Designing a minibinder against a bacterial DUF1801 protein

A phenylalanine in a loop marks the binding site on our target, a bacterial DUF1801 domain-containing protein. Our 89-residue helical minibinder starts with nonpolar side chains gathered around that ring and polar contacts farther out. Every structure and binding effect described here is computed, not measured.

Target sequence: MTRAKGPVTVPVDTNVDDFLATVPDARRRADAQRLRVVLAEVSGEPPVMWGPNIVGFGSHRGPTGDFFLVGFSPRKQNLVLYLAGGYAERHAETLARLGPHRTAKACLYLTRLDAVDEGVLRELVDASVRERRGTDRA

Starting binder, our first lead: DEEEEEVSLDELAELFQRIKRAEELDEELAREFMRKLRRFLRRYGISLDAVLNPRNNRAFQQAIGEHDEIIALYFLVDDFLDYYRRRRQ

The predicted pose of the binder on its target:
Amino acid sequence: MTRAKGPVTVPVDTNVDDFLATVPDARRRADAQRLRVVLAEVSGEPPVMWGPNIVGFGSHRGPTGDFFLVGFSPRKQNLVLYLAGGYAERHAETLARLGPHRTAKACLYLTRLDAVDEGVLRELVDASVRERRGTDRA
Amino acid sequence: DEEEEEVSLDELAELFQRIKRAEELDEELAREFMRKLRRFLRRYGISLDAVLNPRNNRAFQQAIGEHDEIIALYFLVDDFLDYYRRRRQ
């Protein structure tokens, strides 16, 4: 087995590049590319494909094996971010500053990235990364 | 059976909160969590083994692409197992 996946010396996963290139709507494709940058910067992890349509970042190695810390998927009608379960209740005040969105247990739905405050989005992603790593689970 | 259709992600999350609020690890409540988890997963055709090996299980990989609820479930299960392991030492 080669060195652990995720070091900056590993080439960027070309499956992610190929996947994002397939997003037909130019605006959503640009938003997805921006989310790729934002999540990589906040998590400190490279993007990796999960399933047919999810870009995940990082890895939690617990009793259940590996899974991503945070991720996103460009969808036909929106962008989905995958954040720590329960994030909406724990971070309700932060969400109130974000801009237009819909929430679910572990999903944050955005129509356009330019309609939300990216700084606030980064706060939410950071909180989820920390919670998934087990440093801030309250 | 009728009870299998009643297990929701909300019910599992609430059960885990009850487990966390107990002063001592309640093994019977933890077993109930596992039973309900298996019932939830059966609705999606996913075994517990799939959730315990998400990177390499093709059925799990397909499910997360189709059902956002499975990702939320995974995070809940990961939290539960981490909690359970720490309390048992």

Round 1. Binder Pro54 sits in a loop and rests against that ring, target Phe67. Is binding enhanced by changing Pro54 to Ile? Result: No, predicted binding is greatly diminished, and we keep the starting design. Ile54 meets target Thr64 instead, while binder Arg55, Phe60 and Gln61 lose contacts with target Trp50, Phe67 and Gly51, respectively. Proline restricts the backbone, so it probably holds this loop in a shape that positions its neighbours.

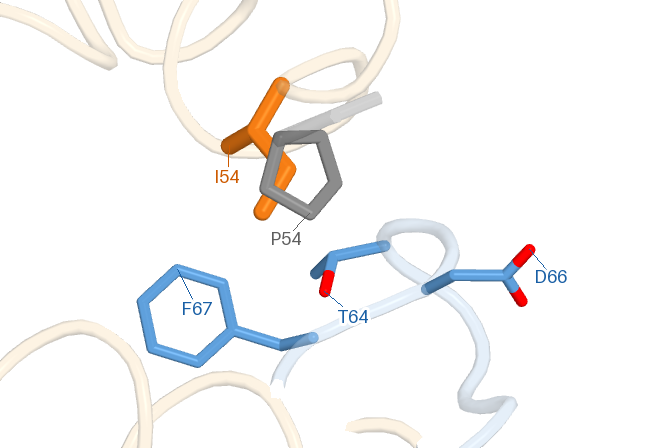
Pro54 to Ile, with the old side chain gray, the new one orange, and target Thr64, Asp66 and Phe67 blue. Here and below, any dashes link polar atoms that lie close in one sampled model; a bond that most other predictions lack is treated as absent in the text.

Round 2. Binder Ala13, in helix 1, has no steady target contact; in helix 5, Leu81 lies against target Pro63 and Arg85 grazes it. Would Ala13 to Glu, Leu81 to Phe and Arg85 to Glu make the binder better? Result: Probably, yes; predicted binding improves, and this becomes the current lead. Glu13 forms a salt bridge with target Lys105, Phe81 covers target Pro63 and Thr64, and Glu85 only grazes Pro63. The charge pair and the broader ring may both help, but we cannot divide the credit.

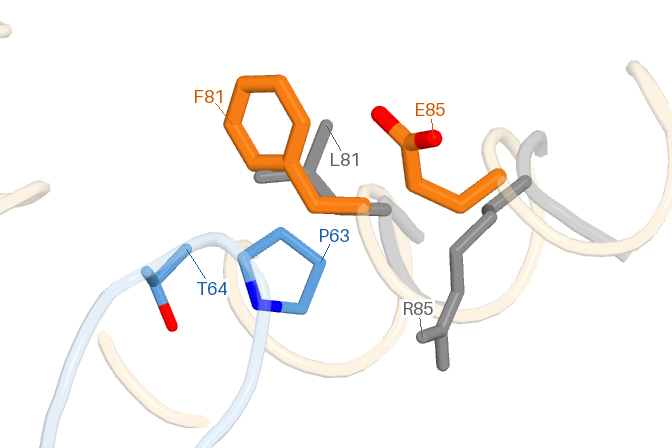
Leu81 to Phe and Arg85 to Glu, near target Pro63 and Thr64.

Round 3. Binder Glu13 pairs with target Lys105, Pro54 touches target Phe67, and Val77, in helix 5, brushes target Thr64. Suppose we introduce Glu13 to Asp, Pro54 to Asn and Val77 to Ile. What happens to binding? Result: It is predicted to weaken, so the current lead stands. Asp13 keeps the salt bridge and Ile77 settles against Thr64, but Asn54 finds no steady partner, the binder shifts, and its Arg55 leaves target Trp50. Round 1 makes the missing proline a reasonable suspect.

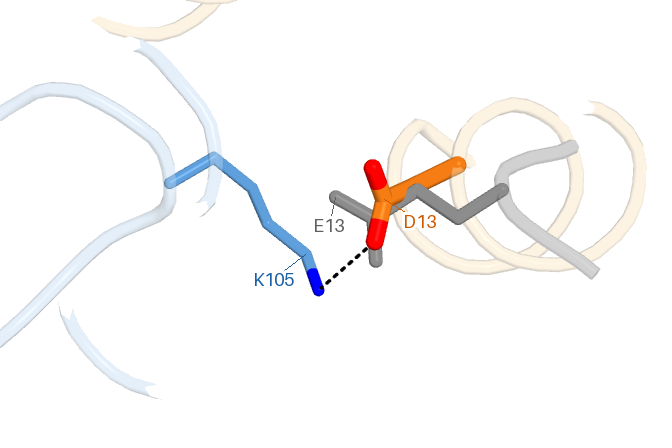
Glu13 to Asp, beside target Lys105.

Round 4. Binder Asp82, in helix 5, only just reaches target Pro63. How would binding shift with Asp82 to Tyr? Result: It is not expected to shift, and we keep Asp82. The tyrosine lies against target Pro63 and Arg137, but these added contacts bring no evident benefit.

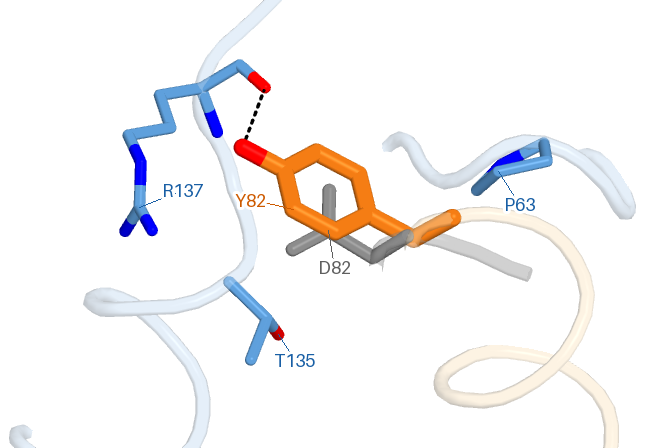
Asp82 to Tyr, with target Pro63, Thr135 and Arg137.

Round 5. Binder Leu52, in helix 3, leans on target Thr64. Does Leu52 to Lys leave binding unchanged? Result: No, computed binding goes up, and Lys52 joins the current lead. The lysine still leans on Thr64, and binder Asp78 gains contact with target Pro63. Lysine can pack with its carbon chain while offering a charged tip to water, which may suit this spot, though the contacts alone hardly explain the gain.

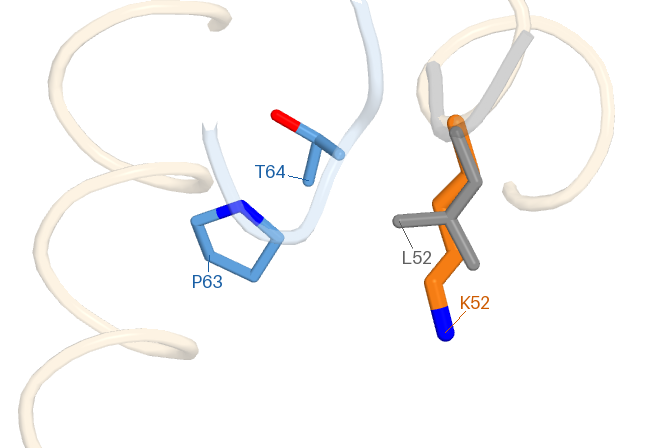
Leu52 to Lys, near target Pro63 and Thr64.

Round 6. Binder Gly65, in helix 4, hydrogen-bonds through its backbone to target Asn53. Should Gly65 to Arg be considered a gain-of-binding change? Result: No, it loses a great deal of predicted binding and is dropped. Arg65 presses against target Pro52, and the Asn53 bond disappears. Binder Asp68 also loses its hydrogen bond to target Tyr82, and Phe81 leaves target Thr64. Arginine's bulk or positive charge is probably hard to accommodate here.

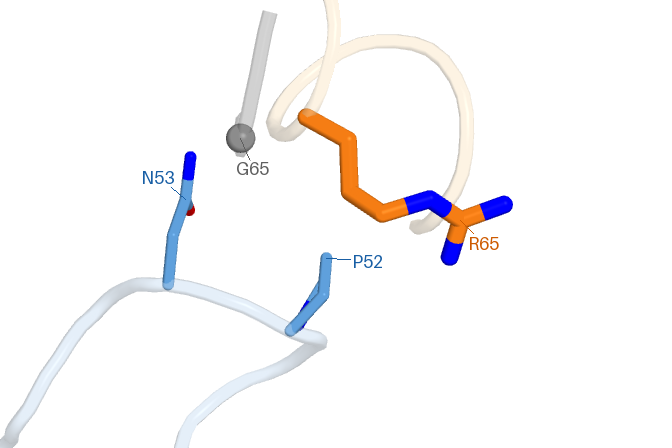
Gly65 to Arg, beside target Pro52 and Asn53.

Round 7. In the current lead, loop residue Glu4 has no steady partner, Gly65 bonds to target Asn53, and Asp82 now touches target Pro63 and forms a salt bridge with target Arg137. Is binding enhanced by Glu4 to Gly, Gly65 to Ser and Asp82 to Tyr? Result: No, modelled binding is essentially unaltered, and none is kept. Gly4 stays off the target, Ser65 trades the Asn53 bond for contact with target Pro52, and Tyr82 rests on Pro63 and Arg137. Binder Asp68 again loses its bond to target Tyr82, so broken hydrogen bonds alone seem unlikely to explain round 6.

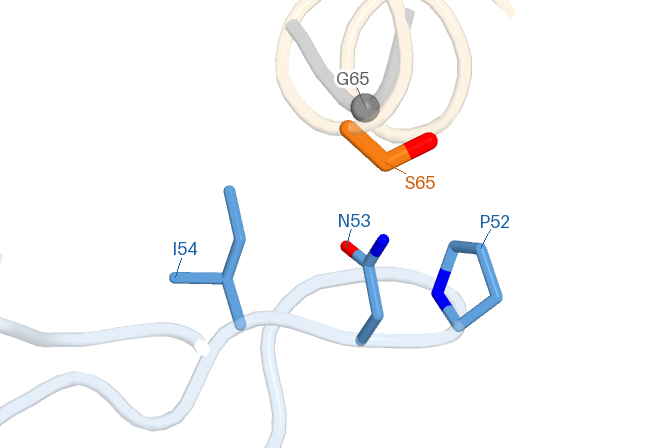
Gly65 to Ser, with target Pro52, Asn53 and Ile54.

Round 8. Binder Ala22, in a loop, and Arg43, in helix 2, make no lasting target contact, while Gly65 bonds to target Asn53. Would Ala22 to Gly, Arg43 to Gln and Gly65 to Ser make the binder better? Result: Probably not; predicted binding looks unchanged, and the current lead stays. Gly22 and Gln43 remain outside the interface. Ser65 touches target Pro52 and this time keeps the Asn53 bond, suggesting that a small side chain fits.

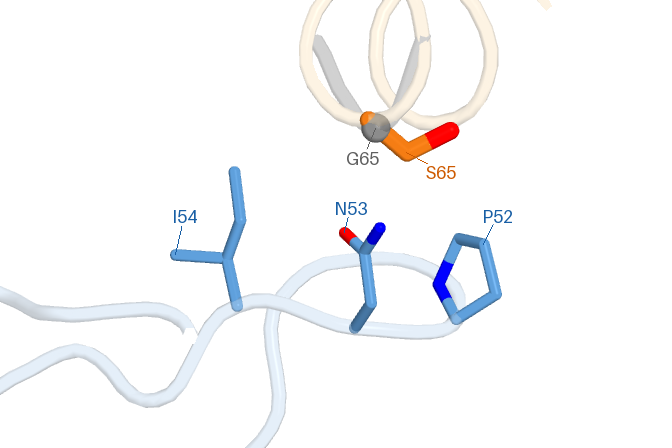
Gly65 to Ser, near target Pro52, Asn53 and Ile54.

Round 9. Suppose we change only binder Arg43, which has no steady target partner, to Gln. What happens to binding? Result: The prediction shows little change at all, and Arg43 stays. Glutamine does not engage the target either, which likely explains the indifference.

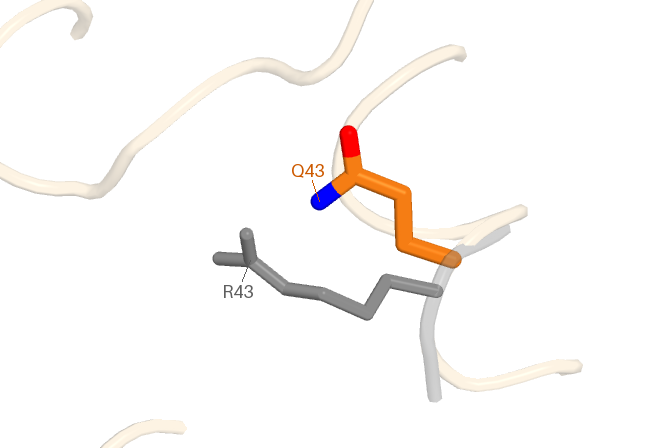
Arg43 to Gln, with no target residue close enough to draw.

Round 10. Binder Asp82 touches target Pro63 and, unlike in round 4, pairs with target Arg137. How would binding shift if the current lead took on Asp82 to Tyr alone? Result: Computed binding stays about level, so Asp82 remains. Tyr82 contacts both residues without the salt bridge, and binder Glu85 loses its own bridge to Arg137. Either packing compensates, or these charge pairs are worth little.

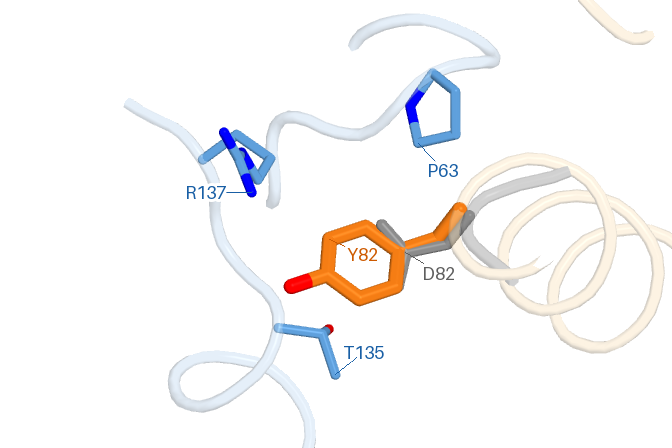
Asp82 to Tyr, beside target Pro63, Thr135 and Arg137.

Round 11. Binder Pro54 rests on target Gly65 and Phe67; Ile64, in helix 4, contacts target Trp50 and Ile54; and Ala72, in helix 5, skims target Lys105 and Ala106. Do Pro54 to Tyr, Ile64 to Leu and Ala72 to Tyr leave binding unchanged? Result: No, predicted binding falls sharply, and all are discarded. Tyr54 reaches Trp50 and hydrogen-bonds to the target backbone at Asp66 and Phe67, while Tyr72 covers target Gly85, Lys105 and Ala106. However, binder Leu64 and Gln61 miss Trp50, and Phe60 leaves Phe67. The new contacts apparently cannot replace the original packing, though no single change can be blamed.

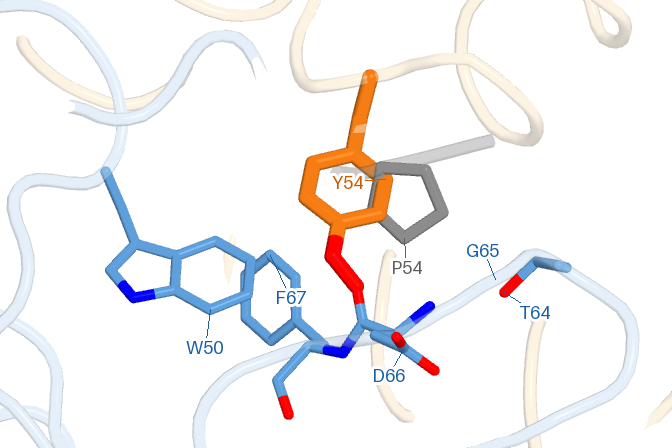
Pro54 to Tyr, among target Trp50, Asp66 and Phe67.

Round 12. Return to binder Gly65 and its backbone bond to target Asn53. Should Gly65 to Ser alone count as a gain-of-binding change? Result: No, it is predicted to be neutral, and we keep glycine. Ser65 retains the bond and touches target Pro52, while binder Ile64 loses target Trp50 and Asp68 loses its bond to target Tyr82. Small gains and losses may cancel.

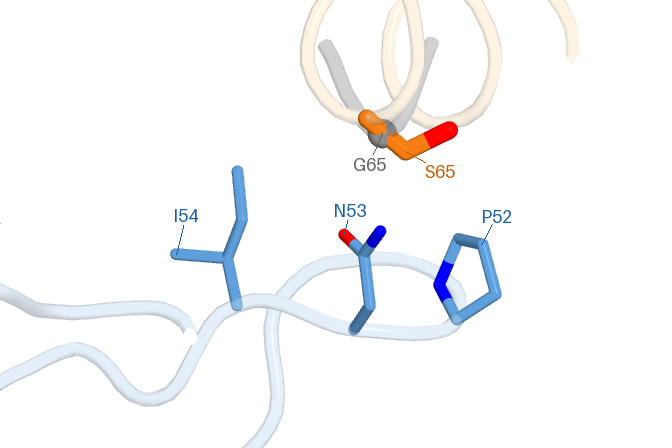
Gly65 to Ser, beside target Pro52, Asn53 and Ile54.

Round 13. Binder Glu85 forms a salt bridge with target Arg137. Is binding enhanced by Glu85 to Asn? Result: No, computed binding is essentially unaltered, and Glu85 stays. Asn85 gives up the bridge and merely brushes target Pro63. That charge pair seems dispensable, perhaps because water competes for both partners.

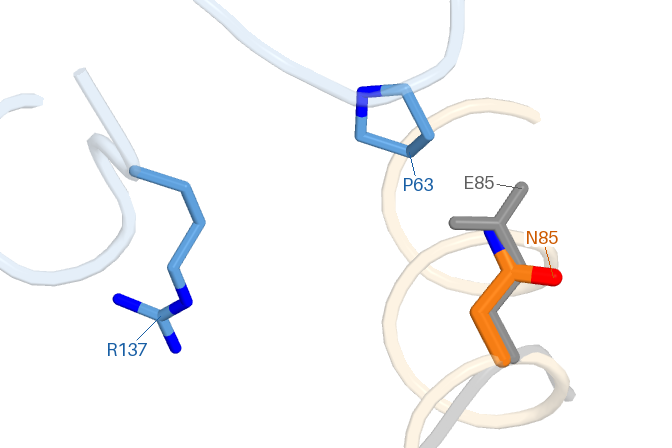
Glu85 to Asn, near target Pro63 and Arg137.

Round 14. Binder Phe75, in helix 5, nestles among target Phe67, Ala84, Ala106 and Arg132. Would Phe75 to Val make the binder better? Result: Probably not; predicted binding looks worse, and we keep Phe75. Val75 scarcely reaches target Gly85 and Ala106, and binder Phe81 slips off target Thr64. Valine is nonpolar too, but probably too short to fill the ring's space.

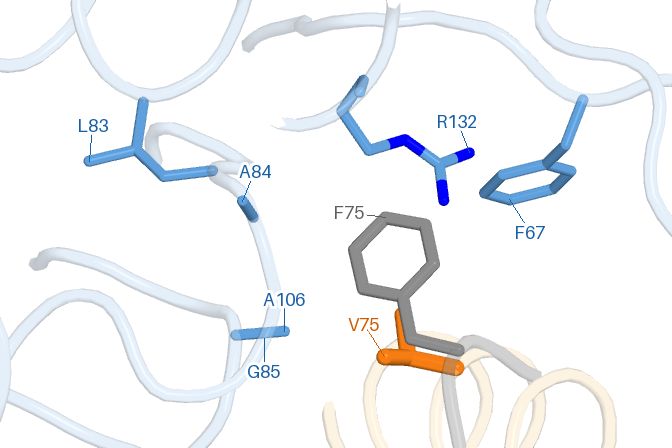
Phe75 to Val, among target Phe67, Ala84, Gly85, Ala106 and Arg132.

Round 15. Binder Leu9, in helix 1, lies against target Lys105; Ala72 skims target Lys105 and Ala106; and Asp78, in helix 5, touches target Pro63 and hydrogen-bonds to the backbone and side chain of target Thr64. Suppose we introduce Leu9 to Val, Ala72 to Glu and Asp78 to Val. What happens to binding? Result: It is expected to weaken greatly, so the current lead holds. Val9 still touches Lys105 and Glu72 bonds to that lysine's backbone, but Val78 hardly reaches Thr64. Binder Lys52 also leaves Thr64, and Tyr74 loses its bond to target Gly65. A loosened hold on this target loop is a plausible cause, although the changes are not tested separately.

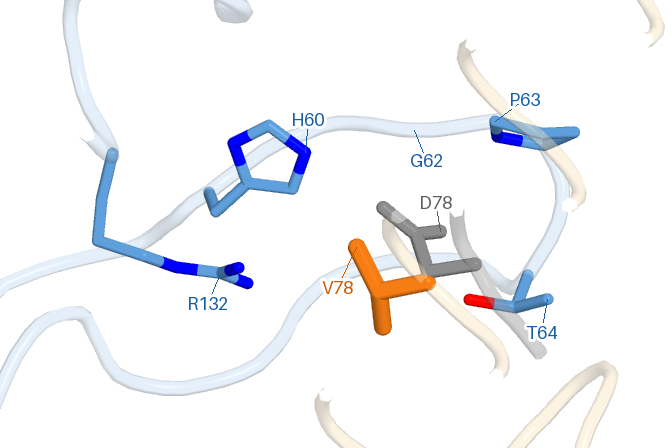
Asp78 to Val, with target His60, Pro63, Thr64 and Arg132.

Round 16. Binder Gln61, in helix 4, touches target Trp50 and bonds to the backbone of target Gly51; Phe75 sits between target Phe67 and Arg132; and Asp78 bonds to target Thr64. How would binding shift with Gln61 to Val, Phe75 to Glu and Asp78 to Phe? Result: Modelled binding weakens greatly, and none is kept. Val61 still packs but loses the hydrogen bond, Glu75 pairs with Arg132 but abandons Phe67, and Phe78 contacts target His60, Gly62, Pro63 and Thr135 without bonding to Thr64. Putting charge where a ring fits, and a ring where hydrogen bonds form, probably mismatches the surface, though each change's share is unknown.

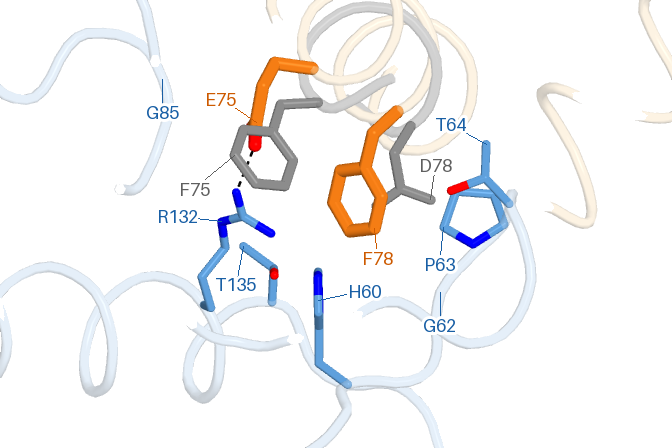
Phe75 to Glu and Asp78 to Phe, near target His60, Pro63, Thr64, Gly85 and Arg132.

The best design is therefore the lead from round 5, carrying Ala13 to Glu, Leu52 to Lys, Leu81 to Phe and Arg85 to Glu. It is predicted to bind far better than the start, and its interface is modelled with confidence.

Final binder: DEEEEEVSLDELEELFQRIKRAEELDEELAREFMRKLRRFLRRYGISLDAVKNPRNNRAFQQAIGEHDEIIALYFLVDDFFDYYERRRQ

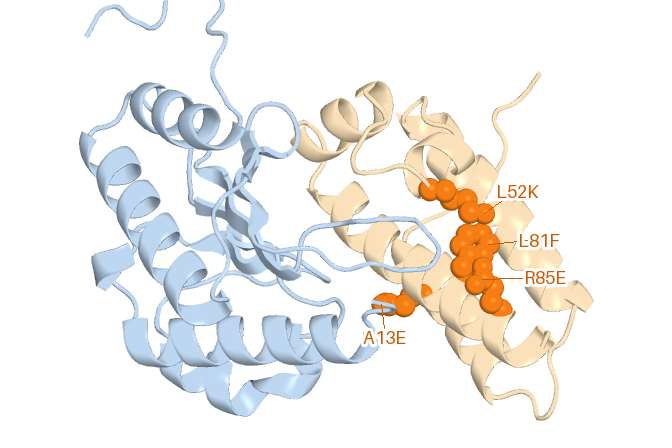
The final complex, with the target pale blue, the binder pale orange, and side chains that differ from the start as orange spheres.

So what does this target want from a binder? The predictions favor a nonpolar cluster around target Phe67, with a rigid proline at binder position 54 and a large ring at 75, each supported by a single change. Binder Phe60, Ile71 and Tyr74 complete that cluster, and Asp68 pairs with target Arg75, though none of these is varied. Along target Pro63 and Thr64, the predictions favor binder Lys52 over leucine. On the weaker evidence of combined changes, they also favor a hydrogen-bonding Asp78 and an aromatic Phe81 there, and an acidic residue at 13 facing target Lys105.

Binder positions 43, 82 and 85 tolerate the single changes tried, and position 65 accepts glycine or serine. The predictions argue against arginine at 65, against shrinking Phe75 or replacing Pro54, and against giving up established packing and hydrogen bonds simply to touch more of the target.